The target is an ACT domain-containing protein from Telmatospirillum.

Target sequence: MNAALPPTLTTHLVSVVADADPGLLARLSGVLARLEILPLQIYSRLHQDAERRGGQADDNSAHLEIDLYLSAASAGNKDRLVALLRAMVGVESVATSA

Starting nanobody, numbered sequentially along the chain: QVQLVESVGGLVQPGDSLRLSCAASGPDFDLYAVAWFRQVPGKEREFVSHISLRGFTDYADSVEGRFTISRDSAKRTVYLQMNTLAPEDTAAYYCAARFGQPPNYRNPATYDSWGQGTLVTVSS

Structure prediction before any mutation:
């Protein structure tokens, strides 16, 4: 199976960097439900402070990287989703496709 | 999708450094994850390094501590700084990109945009 996304402009991306907080995923899912958005794909990855993992100092500034792939049908609520995510406790930043 | 062009590689001696660049054209490059792969003739492409669209990095064990991947959004370019080069680093180097973060970012099959490759030769 090829994991590559379609090369078209109809797929929108909302990318979130957040604190490594287990409750964050629950809160994010709640926002999606409130806005009636069902993403085509959700990707989530936990990153340690240094991507090099293993040999690093033991400080624990871990982050979640969360990507939400939205259909064109869901994109009508993209601006509202981004605004709610940027206001969410624990969210450091949100990047989105134009 | 984006189009990628690698810098010219080179012939260097063991212990030398070389910086490769991967320049991108196309919309939304800041939302693409980028990886470097390398290939020796007769072998499959080998993962070298990855940088997510949000700047998180990873490296193959064989290059850890010697290579550094970085990106410059203003120049729409990803770099691979290769230090302490050794003969086993001789290969064609390819940059690759994918819209969003690929779950299997070490697998070449996950990337849909590729540069044409640039040869790096470390003499011995």
């Amino acid at each position: 199976m090829n994991a590559a996304l379609p090369p078209t402009l109809t797929t929108h991306l909302v990318s979130v960097v957040a604190d490594a907080d287990p409750g964050l995923l629950a809160r994010l899912s709640g926002v999606l439900a409130r806005l009636e958005i069902l993403p085509l794909q959700i990707y989530s990855r936990l990153h340690q402070d240094a991507e090099r993992r293993g040999g690093q100092a033991d400080d624990n500034s871990a982050h979640l990287e969360i990507d939400l792939y939205l259909s064109a049908a869901s994109a009508g609520n993209k601006d509202r989703l981004v605004a709610l995510l940027r206001a969410m406790v624990g969210v450091e930043s949100v990047a989105t496709s134009a | 999708q984006v189009q990628l062009v690698e810098s010219v590689g080179g012939l260097v001696q063991p212990g030398d450094s070389l910086r490769l660049s991967c320049a991108a054209s196309g919309p939304d490059f800041d939302l693409y994850a980028v990886a470097w792969f390398r290939q020796v003739p007769g072998k499959e492409r080998e993962f070298v390094s990855h940088i997510s669209l949000r700047g998180f990095t990873d490296y193959a064990d064989s290059v850890e501590g010697r290579f550094t991947i970085s990106r410059d959004s203003a120049k729409r370019t990803v770099y691979l700084q290769m230090n302490t080069l050794a003969p086993e680093d001789t290969a064609a180097y390819y940059c690759a990109a994918r819209f969003g973060q690929p779950p299997n970012y070490r697998n070449p099959a996950t990337y849909d945009s590729w540069g044409q490759g640039t040869l790096v030769t470390v003499s011995s």

All structures and binding effects here are computed, not measured, and may be mistaken.

Against the starting design, changing glutamine 101 to asparagine in CDR3 is predicted to give a better binder. Gln101 rests on target Tyr43 and hydrogen bonds through its backbone to target Asp67. Asn101 keeps both contacts and adds side-chain hydrogen bonds to target Glu65 and Asp67, so its shorter reach appears to place the amide well for these carboxylates. This mutant becomes the template, the design on which further changes are made.

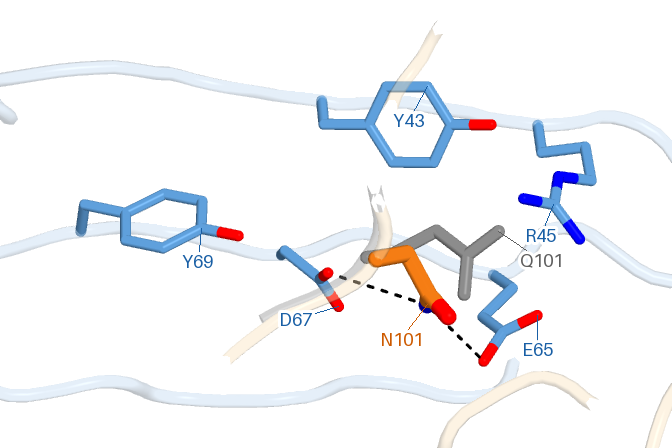
Glutamine 101 to asparagine, with the old side chain gray, the new one orange, and target residues including Tyr43, Glu65 and Asp67 blue. These views use one predicted model apiece and draw its polar contacts as dashes; the text counts only contacts that most of the models share.

If you change serine 52 to arginine, arginine 54 to histidine and asparagine 101 to phenylalanine, predicted binding goes down. In CDR2, the new arginine pairs with target Glu51 and Glu65 but sits near the like charge of target Arg45, while His54 retains hydrogen bonds to target Ser15 and Ser93. Phe101 forfeits the amide's hydrogen bonds. Repulsion and lost polar contacts may both contribute.

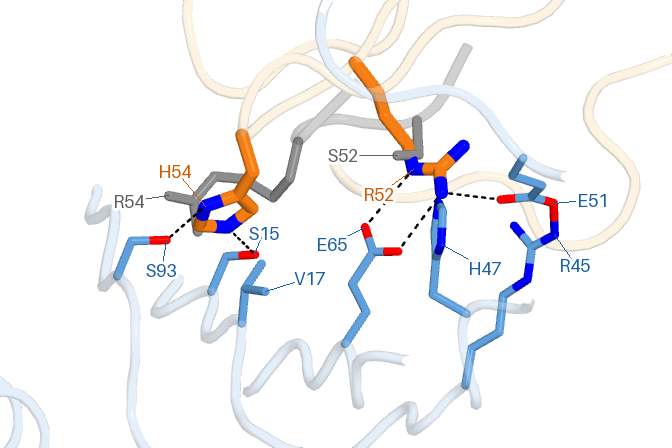
Arginine 54 to histidine and serine 52 to arginine, near target Ser15, Arg45, Glu51 and Glu65.

For serine 52 to lysine, the prediction is that binding deteriorates sharply. Binder Ser52 hydrogen bonds to target Glu65. Lysine could in principle pair with that acid, but the mutant cannot be placed reliably on the target. A long cation may fit poorly so near target Arg45.

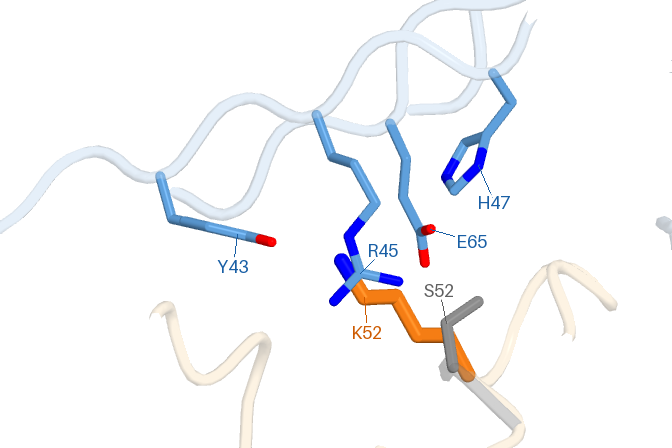
Serine 52 to lysine, laid onto the template's pose beside target Arg45, His47 and Glu65.

Changing phenylalanine 56 to leucine, glycine 100 to serine and tyrosine 105 to phenylalanine is predicted to leave a far poorer binder, with no dependable binding mode. In the template, Phe56 of CDR2 lies against target Val17, His47, Arg53, His63 and Glu65. In CDR3, Gly100 only grazes the surface and Tyr105 leans on target Arg45. Losing the broad Phe56 contact is a plausible cause, though it is not isolated here.

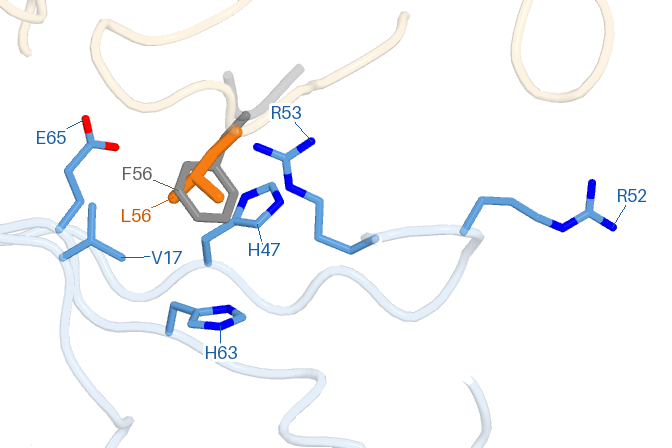
Phenylalanine 56 to leucine, among target Val17, His47, His63 and Glu65.

If you change arginine 98 to leucine, phenylalanine 99 to tryptophan and glycine 100 to methionine, modelled binding falls steeply and the complex becomes uncertain. The template's Arg98 hydrogen bonds to target Tyr69, and its Phe99 covers target Leu13. Leucine cannot supply that bond, and the larger neighbours may crowd CDR3 against the target's strands.

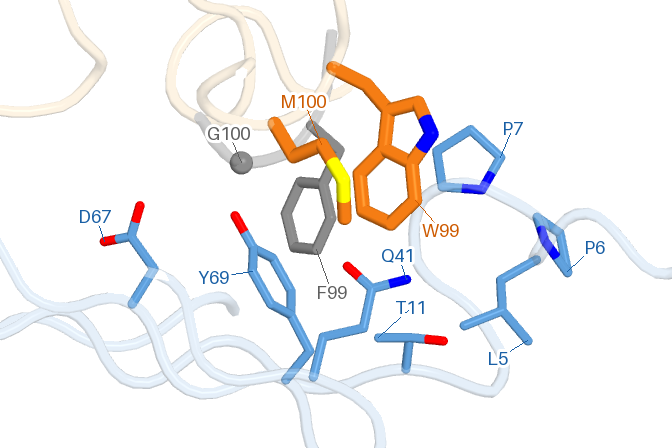
Phenylalanine 99 to tryptophan and glycine 100 to methionine, near target Pro7, Thr11, Asp67 and Tyr69.

With arginine 54 to leucine, computed binding deteriorates. Binder Arg54 lies along target Val17 and Glu65 while hydrogen bonding to target Ser15 and Ser93. Leucine still meets target Ser15, Val16 and Val17 but makes no hydrogen bonds, suggesting that packing alone does not satisfy this partly polar patch.

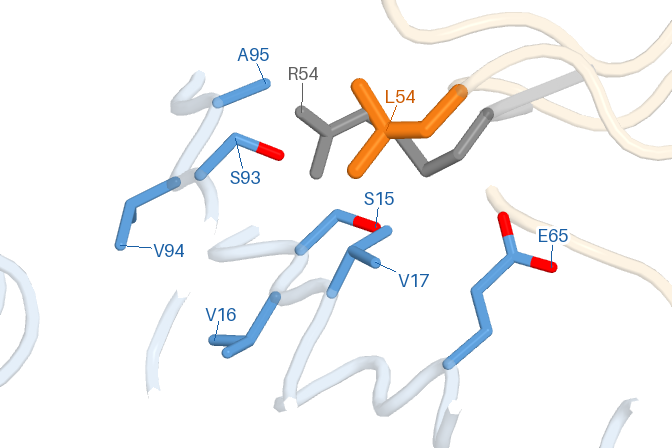
Arginine 54 to leucine, beside target Ser15, Val17, Glu65 and Ser93.

Against the template, threonine 110 to aspartate in CDR3 is predicted to give a better binder. Thr110 has no lasting target contact, and Asp110 only brushes target Ala3. Binder Arg54 gains packing against target Ser15, but the contacts do not clearly explain the gain. Asp110 joins the template.

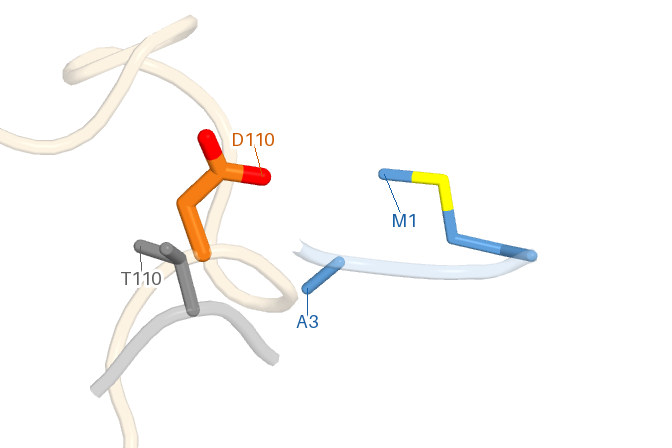
Threonine 110 to aspartate, with target Met1 and Ala3.

If you change proline 102 to arginine, expected binding goes down. Both residues merely skim the area around target Tyr43, yet binder Arg54 loses packing and a hydrogen bond at target Ser15. Proline restricts the backbone, so its value may lie in shaping CDR3.

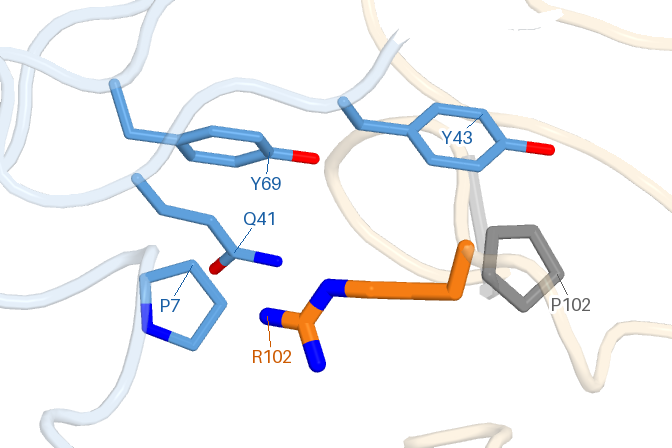
Proline 102 to arginine, near target Gln41, Tyr43 and Tyr69.

For leucine 53 to methionine, threonine 57 to histidine and asparagine 101 to histidine together, predicted binding deteriorates. In CDR2, Met53 gains packing against target Leu13, Ser15 and Asp67, and His57 against target Arg52 and Arg53. His101, however, bonds to target Gln41 and Tyr69 in place of Glu65 and Asp67. Leaving the acidic pair may cost more than the added packing returns.

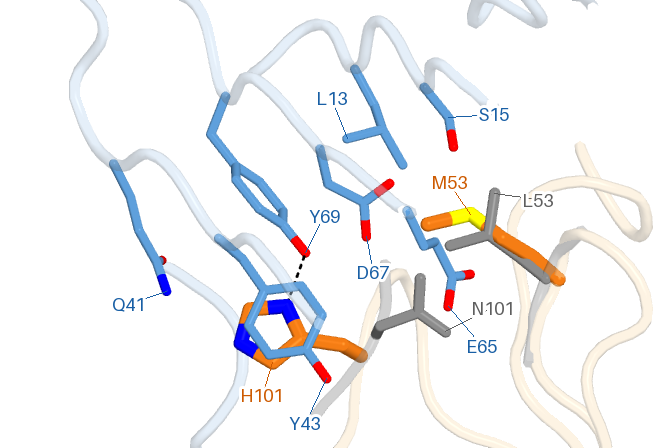
Asparagine 101 to histidine and leucine 53 to methionine, with target Leu13, Gln41, Asp67 and Tyr69.

Changing aspartate 28 to asparagine, proline 102 to tyrosine and aspartate 112 to methionine is predicted to leave a poorer binder. Asn28 in CDR1 stays against target Ser97 and adds a hydrogen bond to the backbone of target Ala98. In CDR3, Tyr102 hardly engages and Met112 loses a faint contact with target Pro6. Binder Arg54 again loses a bond to target Ser15, hinting that removing the proline is involved.

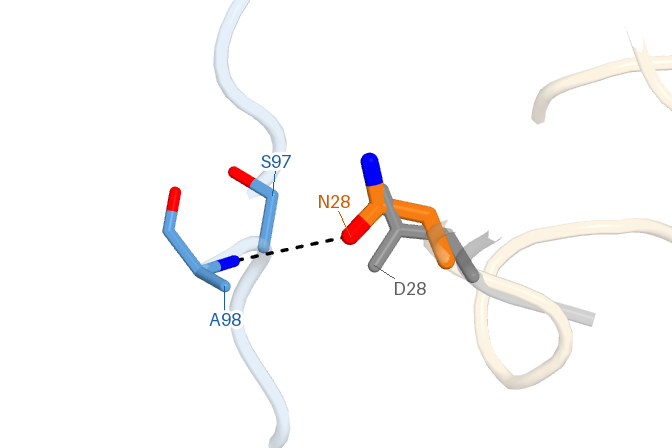
Aspartate 28 to asparagine, beside target Ser97 and Ala98.

If you change glycine 55 to serine in CDR2, modelled binding stays about level. Either residue makes only glancing contact with target Arg52 and Arg53, so the hydroxyl seems to find no useful partner. The template keeps glycine.

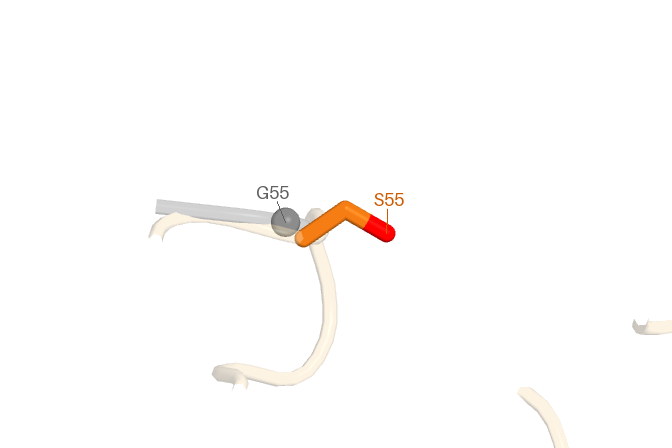
Glycine 55 to serine, with no target residue near enough to draw.

With aspartate 30 to histidine and leucine 53 to valine, computed binding improves. Where Asp30 has no stable contact, His30 links CDR1 to the backbone of target Thr96 by a hydrogen bond. Val53 replaces a marginal contact with a bond from its own backbone to target Glu65. These gains apparently outweigh the loss of bonds between binder Arg54 and target Ser15. Neither change can be credited alone, and both enter the template.

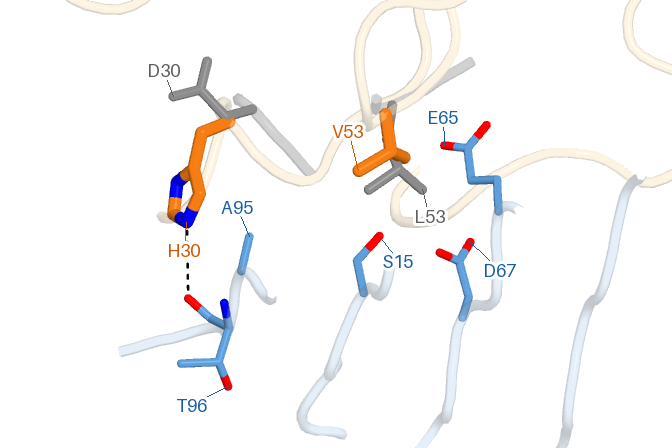
Leucine 53 to valine and aspartate 30 to histidine, near target Ser15, Glu65 and Thr96.

Against this template, arginine 54 to isoleucine is predicted to give a far poorer binder. Isoleucine preserves the contacts with target Val17 and Glu65 but drops the hydrogen bond to target Ser93. Binder Phe56 also loses its hold on target Val17 and Glu65, so this branched, nonpolar residue may unsettle its neighbour too.

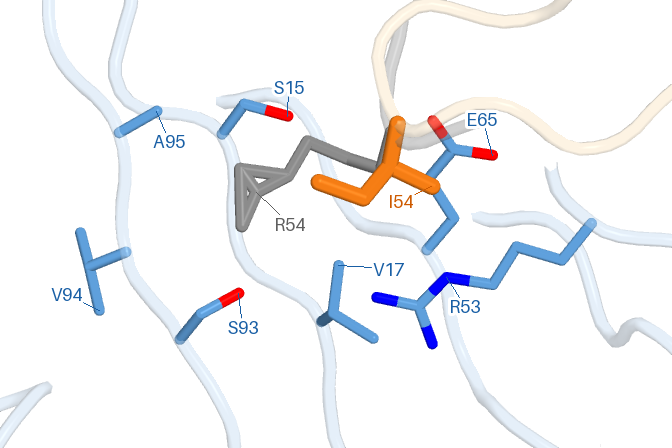
Arginine 54 to isoleucine, among target Ser15, Val17, Glu65 and Ser93.

If you change tyrosine 59 to asparagine in CDR2, predicted binding stays roughly where it is. Tyr59 has no persistent partner on the target and Asn59 scarcely reaches target Arg52, leaving little to gain or lose. The template is unchanged.

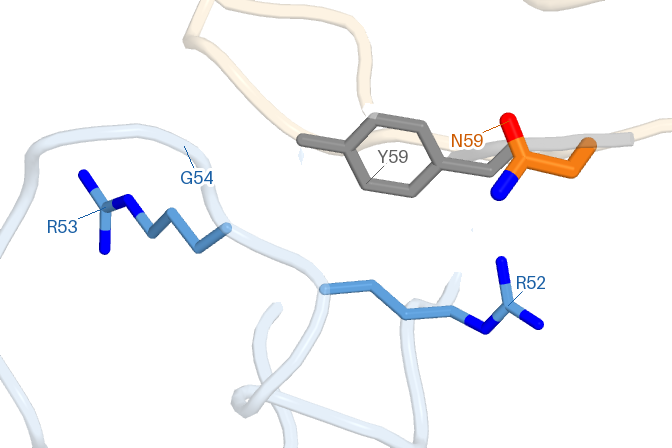
Tyrosine 59 to asparagine, with target Arg52, Arg53 and Gly54.

For phenylalanine 56 to glutamine, the prediction is that binding deteriorates severely, and no trustworthy complex emerges. The template's ring spans target Val17, His47, His63 and Glu65. A flexible polar side chain probably cannot replace that broad, flat surface, and here the change stands alone.

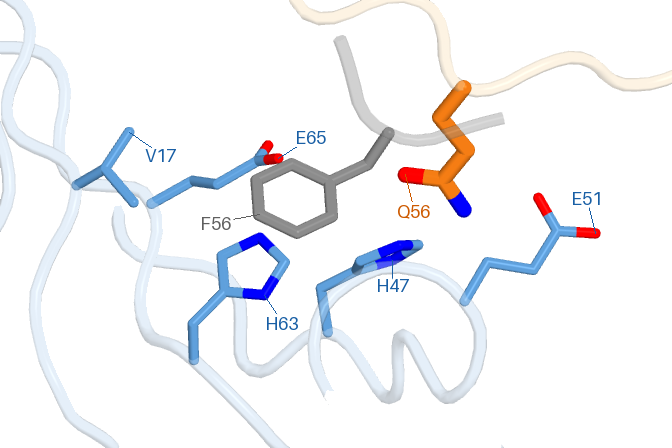
Phenylalanine 56 to glutamine, beside target Val17, His47, His63 and Glu65.

Changing tyrosine 59 to glycine is predicted to leave the binder essentially as it is. Neither residue holds a contact with the target, so this side chain appears dispensable for recognition. The template retains Tyr59.

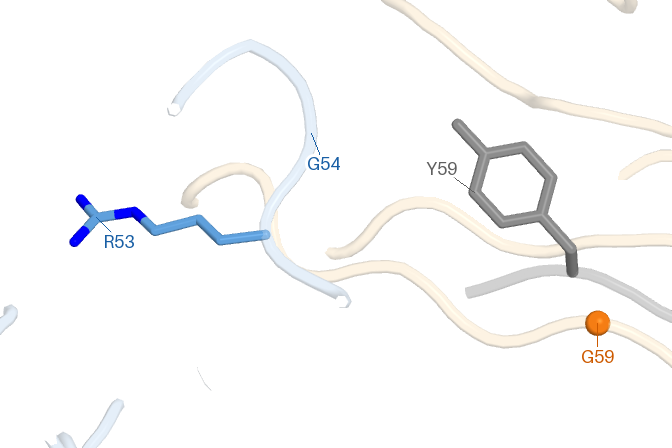
Tyrosine 59 to glycine, with target Arg53 and Gly54.

If you change leucine 31 to arginine and phenylalanine 56 to asparagine, expected binding drops steeply and the binder's placement becomes unclear. In the template, Leu31 of CDR1 nestles against target Leu13, Ala95, Thr96 and Ser97. A charge may be unwelcome there, but losing the Phe56 ring could suffice to explain the result.

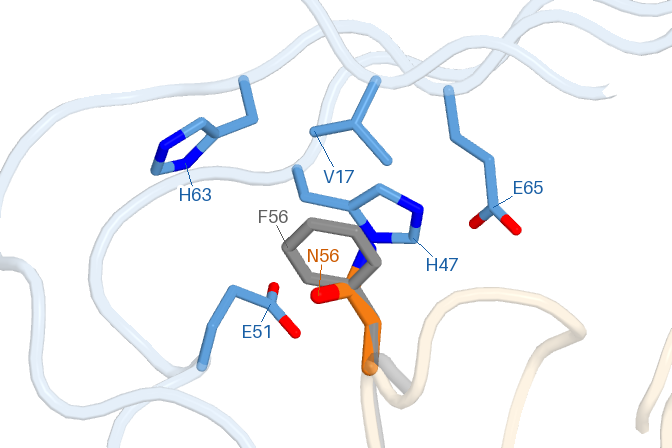
Phenylalanine 56 to asparagine, laid onto the template's pose near target Val17, His47 and His63.

With valine 53 to leucine, arginine 54 to asparagine and arginine 106 to glutamate, predicted binding improves. The restored Leu53 trades a backbone bond to target Glu65 for packing against target Ser15. Asn54 hydrogen bonds to both of those residues while still touching target Val17, apparently supplying the polarity that leucine and isoleucine lack at this position. Residue 106 in CDR3 has no stable contact in either form, while binder Asp58 gains a salt bridge to target Arg45. The contributions cannot be separated, and all three changes are kept.

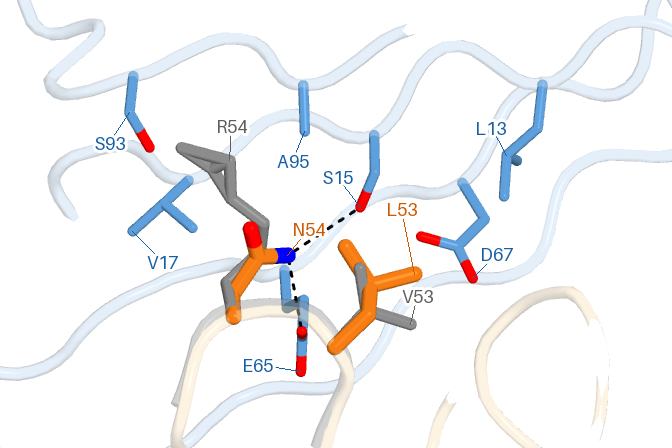
Arginine 54 to asparagine and valine 53 to leucine, among target Ser15, Val17 and Glu65.

Against the template, serine 52 to proline with proline 102 to leucine is predicted to give a far poorer binder, whose position on the target is unresolved. Pro52 removes the hydroxyl that bonds to target Glu65 and may distort CDR2. Pro102 only grazes target Tyr43, but replacing it may loosen CDR3.

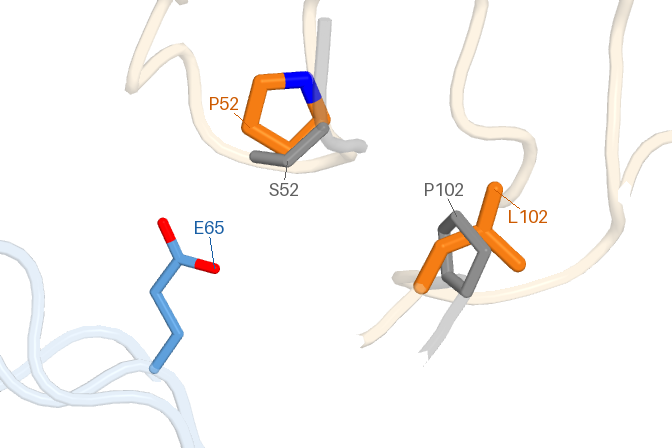
Serine 52 to proline and proline 102 to leucine, with target Glu65.

The best design overall carries His30, Asn54, Asn101, Glu106 and Asp110. It is predicted to bind far better than the starting nanobody, through a confidently modelled interface.

Final sequence: QVQLVESVGGLVQPGDSLRLSCAASGPDFHLYAVAWFRQVPGKEREFVSHISLNGFTDYADSVEGRFTISRDSAKRTVYLQMNTLAPEDTAAYYCAARFGNPPNYENPADYDSWGQGTLVTVSS

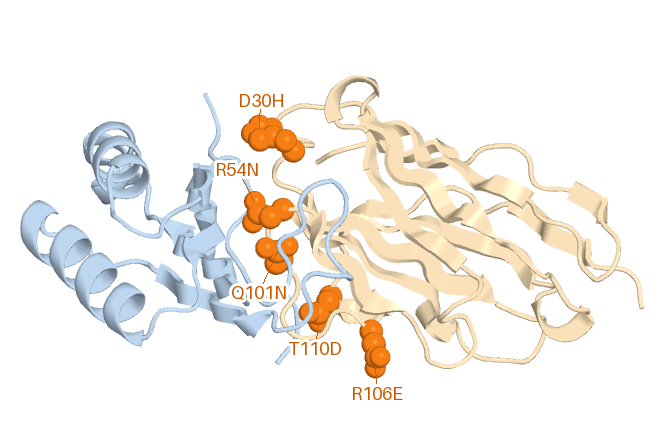
The final complex, with the target pale blue, the binder pale orange and the side chains that differ from the start as orange spheres.

The predictions favor a binder that covers the target's strands with a mixture of nonpolar packing and compact hydrogen-bonding groups. Binder position 56 calls for the phenylalanine ring over target Val17, His47 and His63. Short polar side chains suit target Ser15, Glu65 and Asp67: serine at binder position 52 and asparagine at 54 and 101, with the gain isolated only for Asn101. Around this centre, binder Leu31 and Phe99 cover target Leu13, binder Arg98 bonds to target Tyr69, and binder Asp58 and Glu64 offer negative charge to target Arg52, with Asp58 also reaching target Arg45. Binder Pro102 seems worth keeping despite its slight contact, whereas positions 55 and 59 tolerate the replacements tried.

The predictions disfavor long cations at binder position 52, purely aliphatic side chains at 54 and loss of the ring at 56. Added bulk at 99 to 101 also fares poorly, although that evidence comes only from mutants with several changes.